Researcher: The target is a DUF2249 domain-containing protein from Roseateles: MAELCLQGLDDCAAHERLLARFDALPLGHSLDLLAADDPQPLFFQLASARPGQFDWRYLEQGPTLWRVRLLRLAEAPPRPCQESCPCSLRGDR

The starting nanobody, numbered sequentially along its chain, is: DVQLQESGGGSVQAGGSLTLSCTASGLIFSIYIEGWYRQAPGKERELIATINSDGQTLYKDSVQGRFIITRDNTGDNTKSTVTLQMNRLKPEDTAVYYCNTWDRVELKETWGQGTRVTVSS

In silico complex, binder last:
Amino acid sequence: MAELCLQGLDDCAAHERLLARFDALPLGHSLDLLAADDPQPLFFQLASARPGQFDWRYLEQGPTLWRVRLLRLAEAPPRPCQESCPCSLRGDR
Amino acid sequence: DVQLQESGGGSVQAGGSLTLSCTASGLIFSIYIEGWYRQAPGKERELIATINSDGQTLYKDSVQGRFIITRDNTGDNTKSTVTLQMNRLKPEDTAVYYCNTWDRVELKETWGQGTRVTVSS
Repeated sequence: MAELCLQGLDDCAAHERLLARFDALPLGHSLDLLAADDPQPLFFQLASARPGQFDWRYLEQGPTLWRVRLLRLAEAPPRPCQESCPCSLRGDR
Repeated sequence: DVQLQESGGGSVQAGGSLTLSCTASGLIFSIYIEGWYRQAPGKERELIATINSDGQTLYKDSVQGRFIITRDNTGDNTKSTVTLQMNRLKPEDTAVYYCNTWDRVELKETWGQGTRVTVSS
């Protein structure tokens, strides 16, 4: 069972770890995200970086534990963040 | 092939409401409408509302509580419709609004032409 604990990570570290772990997921496999707060901002960051490639399903919705199952739906087209660096703040060369 | 039809845009005064509609037709079992994006002038296109396979919804903070996404797969298995009800519109909601589809079999992404929403103060 693949899990990623987000506790103690700042937003940039959480995004970088999530993206690396998602990119390593085989098609049809899942990664569970565990957090103390709603990880919704990570959904939008991942959706910007890997549109259409995953399903995001809440399995536990707080108040003290949030669990999201991230399912890989498609093999990623090889589209790294062209305009965005890791952290998704801005894209530059 | 999947066909994508967006509708419902227009001009409205701040505080008003609009309902956007996105219909994808084709082999609906392989079709996934991810949600609604918008692109304001000079900005990148951003996902603002989505609905997953279980019907759970997610919203960007800027629209949370004002926008409602719903999905309707009723009727024949050749259509899927996703609706965005936009309430209490603000001038900063002015943008071209897009839906997109993802064909999980062909691994292709399709975008509509967009529908313009203008909110005047």

Modeller: All structures and binding changes here are computed predictions, not laboratory measurements.

Researcher: Binder I33, in CDR1, has no steady target contact. What does I33R do?

Modeller: It brings a large predicted gain and becomes the incumbent. The pose shifts, with R33 resting against target F43 and hydrogen bonding to the target's W56 backbone. Binder Y32 gains bonds to the backbone of target G52 and F54. Arginine's reach and polar tip probably help establish this arrangement.

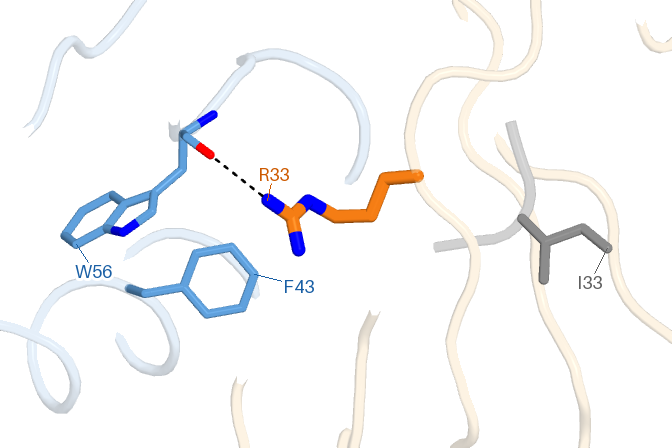
I33R near target F43 and W56, with the old binder overlaid on the new pose, the old side chain gray, the new orange and target residues blue. Dashes in these pictures mark polar contacts in a single prediction; the discussion ignores those that don't recur across predictions.

Researcher: Besides those backbone bonds, binder Y32 touches target F54, D55 and L73. How about Y32W?

Modeller: That design is predicted to bind much worse. W32 keeps only the D55 and L73 contacts, and CDR3 loses some packing. The larger ring, lacking a hydroxyl, seems a poor substitute in this pose.

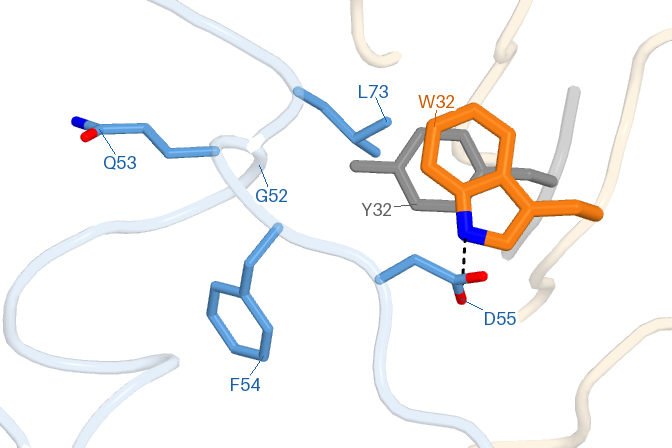
Y32W beside target G52, F54, D55 and L73.

Researcher: What about F29S, at a CDR1 position without steady target contact?

Modeller: It gives a predicted gain and is carried forward. Serine makes no steady contact either, so the contacts do not explain it.

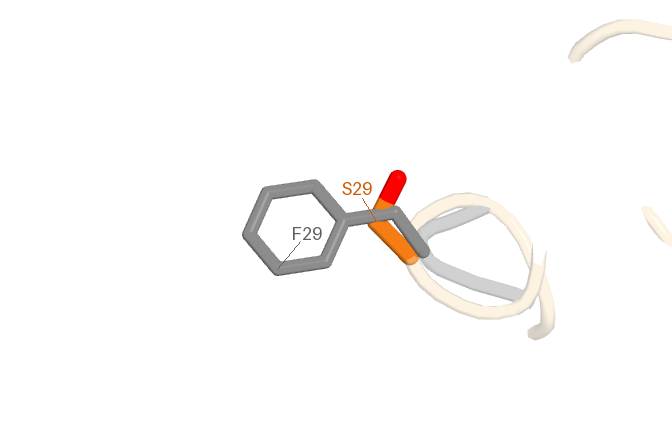
F29S, with no target residue near enough to draw.

Researcher: Next is R33L+S53D. Binder R33 meets target F43 and W56, while S53, in CDR2, has no steady partner in the incumbent.

Modeller: The pair is predicted to bind better, and both join S29 in the incumbent. D53 forms a salt bridge with target R57, while L33 only grazes target F43. Binder Q64 gains a hydrogen bond to target Q40, though binder Y32 loses contacts. The new charge pair plausibly helps, but neither replacement can be credited alone.

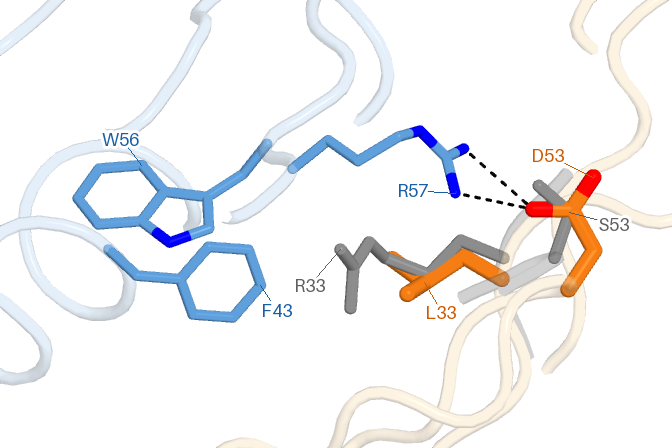
R33L+S53D with target F43, W56 and R57.

Researcher: Binder Y32 now rests on target L73, and the backbone of Y59, in CDR2, bonds to target Q40. What happens with Y32D+Y59G?

Modeller: A large predicted loss, with no reliable pose to read contacts from. Charge beside a leucine and a more flexible CDR2 backbone are both possible causes.

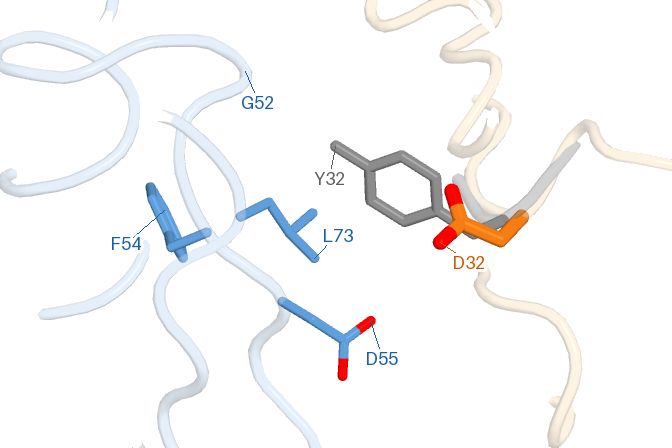
Y32D overlaid on the earlier pose, near target G52, F54, D55 and L73.

Researcher: And E109D? This CDR3 glutamate has no lasting contact with the target.

Modeller: It is predicted to bind far worse. D109 has no steady partner either, yet binder Y32, Q64 and W102 lose their contacts with target L73, Q40 and P51, respectively. The shorter side chain may act indirectly through loop shape.

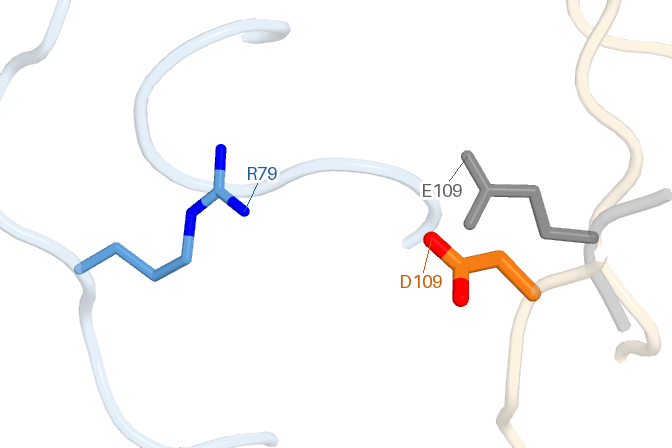
E109D with target R79.

Researcher: W102, also in CDR3, lies against target P51 and G52. How does W102D fare?

Modeller: The predicted loss is large. The binder adopts a different pose, where D102 bonds to the backbone of target E3 but sits near its negative charge. Lost packing or added charge could be responsible.

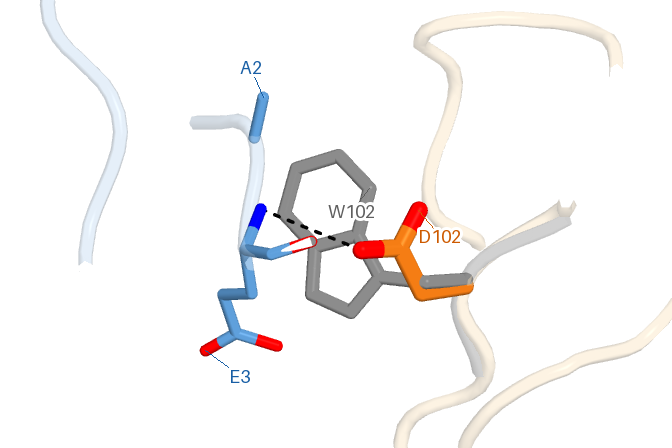
W102D near target A2 and E3, with the old binder overlaid on the new pose.

Researcher: Binder L33 just brushes target F43. What does L33W give?

Modeller: A predicted loss. Tryptophan still only brushes F43, so its bulk apparently buys no useful packing.

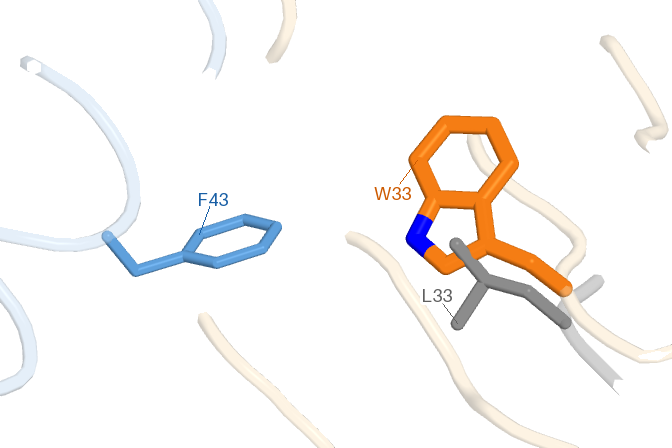
L33W beside target F43.

Researcher: Y32F+D53E changes the binder residues that touch target L73 and pair with target R57. What follows?

Modeller: The design is predicted to bind worse. Both contacts persist, and binder N52 gains a bond to the target's W56 backbone, but the longer E53 also approaches target D55. Repulsion between these acids may contribute, as may the missing tyrosine hydroxyl.

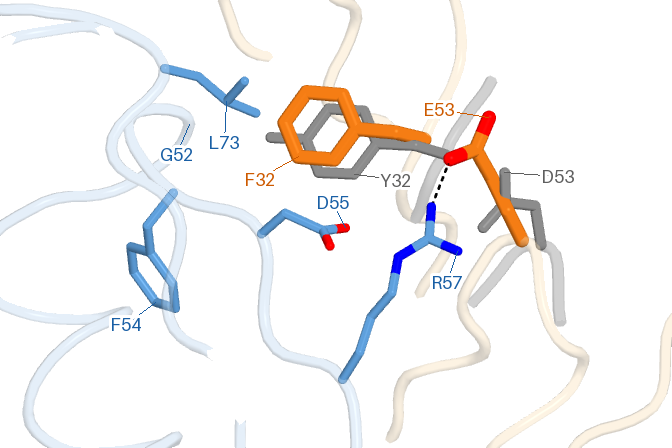
Y32F+D53E with target D55, R57 and L73.

Researcher: Q56, in CDR2, lies against target Y58 and hydrogen bonds to its backbone. What about Q56W?

Modeller: It is predicted to bind much worse, and its placement is uncertain. A rigid indole probably cannot reproduce the way glutamine's slender amide reaches that backbone.

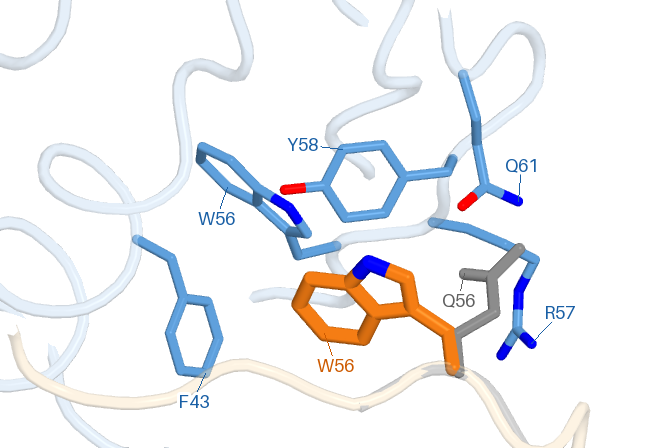
Q56W overlaid on the earlier pose, near target W56, R57, Y58 and Q61.

Researcher: T50, in the same loop, touches target F43. How does T50Y compare?

Modeller: It brings a large predicted loss. Y50 still touches F43, but the pose shifts. Binder D53 loses its bridge to target R57 and nears the acidic target D55, while binder Q64 loses target Q40. The ring likely needs more room than this position offers.

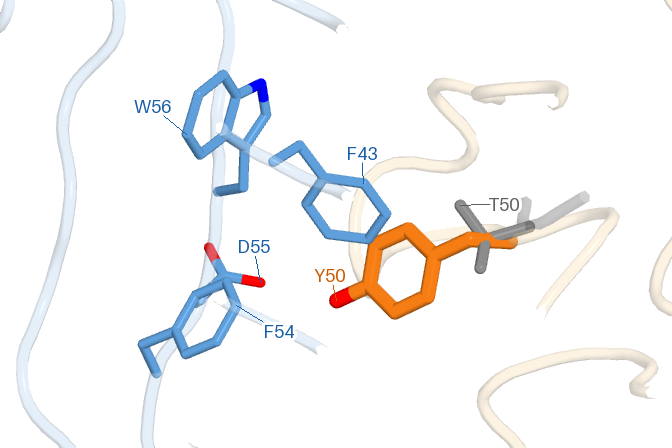
T50Y with target F43, F54, D55 and W56.

Researcher: What of L33F+E109G? Binder L33 skims target F43, and binder E109 has no steady partner.

Modeller: That design is predicted to bind far worse. Neither new residue holds a target contact, and in the shifted pose binder D53, L58 and Q64 lose target R57, W56 and Q40, respectively. Either added bulk or a looser CDR3 might disturb the fit.

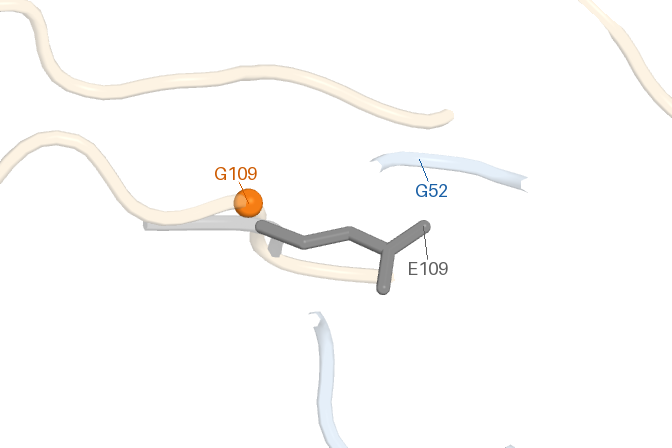
E109G near target G52, with the old binder overlaid on the new pose.

Researcher: Binder D53 pairs with target R57, and L58, also in CDR2, nestles among target Q40, F43, F44, W56 and Y58. What does D53G+L58Y do?

Modeller: The result is a large predicted loss, without a dependable pose. Glycine cannot make the salt bridge, and tyrosine may crowd the aromatic patch, but their effects cannot be separated.

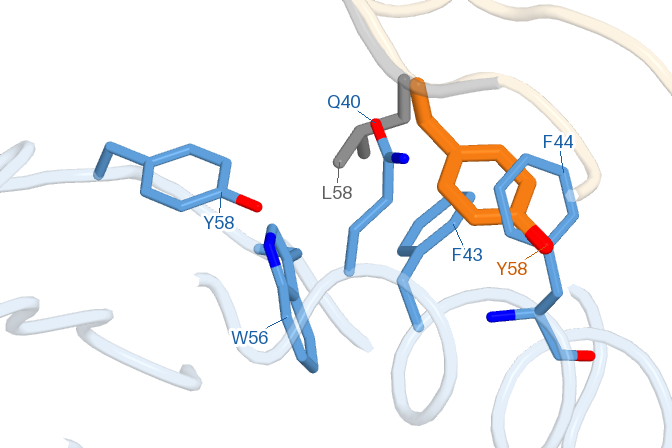
L58Y overlaid on the earlier pose, among target Q40, F43, F44, W56 and Y58.

Researcher: And W102N, replacing the binder ring that covers target P51 and G52?

Modeller: Predicted binding is about unchanged, so the incumbent stays. N102 hardly reaches G52, suggesting that the ring's packing is dispensable.

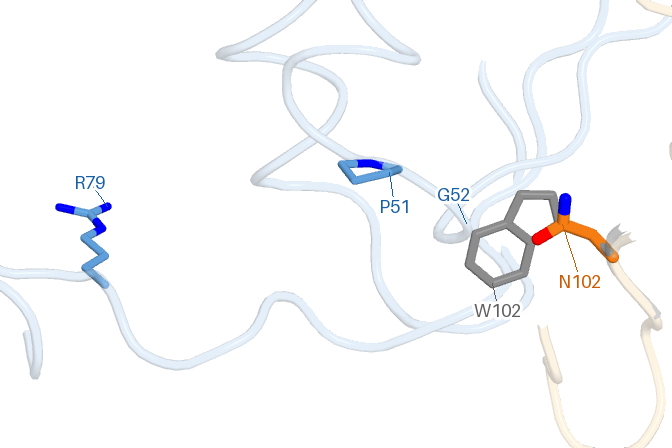
W102N with target P51, G52 and R79.

Researcher: Binder L33 grazes target F43, while L107, in CDR3, touches target L73 and A74. How about L33T+L107I?

Modeller: It is predicted to bind worse. I107 keeps both contacts, whereas T33 has no steady one. The smaller, more polar threonine may be the cause, though isoleucine's different branching could also matter.

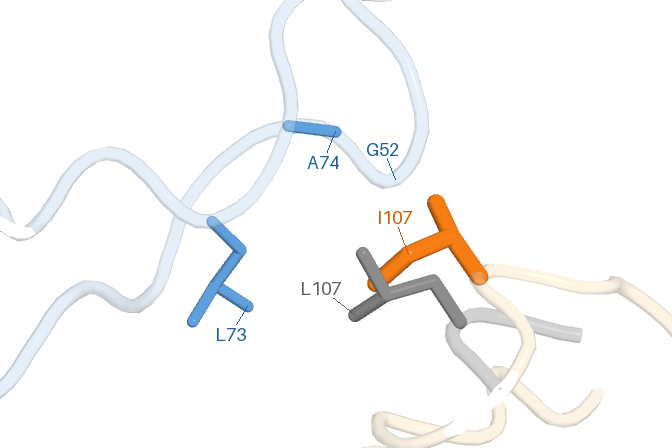
L107I with target G52, L73 and A74.

Researcher: What does W102Q do at the binder's contact with target P51 and G52?

Modeller: It comes out roughly level in predicted binding and is not kept. Q102 only skims G52. Since both neutral amides are tolerated, aspartate's predicted loss here probably reflects its charge.

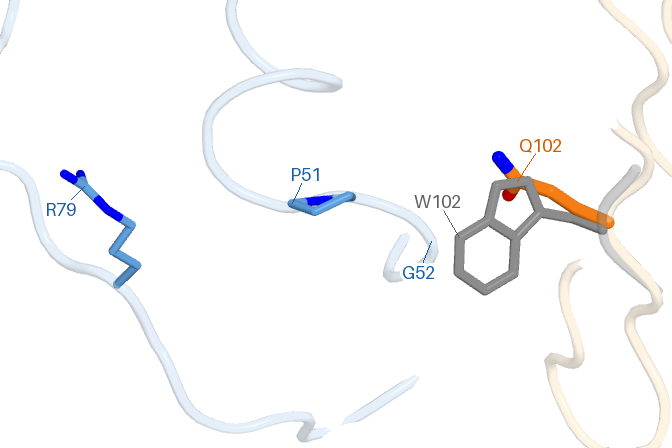
W102Q with target P51, G52 and R79.

Researcher: Which design is best overall?

Modeller: The incumbent, F29S+I33L+S53D relative to the start, is predicted to bind far better than the starting nanobody, with a confidently modelled interface. Its sequence is: DVQLQESGGGSVQAGGSLTLSCTASGLISSIYLEGWYRQAPGKERELIATINDDGQTLYKDSVQGRFIITRDNTGDNTKSTVTLQMNRLKPEDTAVYYCNTWDRVELKETWGQGTRVTVSS

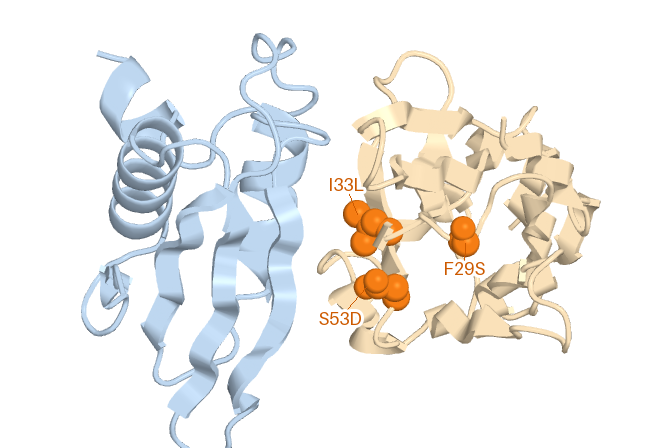
The final complex, with the target pale blue, the binder pale orange and side chains that differ from the start as orange spheres.

Researcher: What does this target want from a binder?

Modeller: The predictions favor an interface carried by CDR2 and the neighbouring framework. Binder L47, T50 and L58 offer compact side chains to the aromatic patch around target F43 and F44. Binder D53 and D54 supply short acids for target R57. Binder Q56 provides a slim hydrogen-bonding partner for the target's Y58 backbone, while binder Q64 and the Y59 backbone hold target Q40.

Around that core, the predictions favor keeping binder Y32 and L107 against target L73, along with S29 and E109, whose value direct contacts do not explain. At binder position 33, arginine beats isoleucine, and leucine works alongside D53. Binder position 102 accepts tryptophan or a neutral amide.

They disfavor tryptophan at binder positions 32, 33 and 56, tyrosine at 50, and aspartate at 102 or 109. Less certainly, because other changes come with them, they also argue against a ring at binder position 58 and against bringing an acid close to target D55.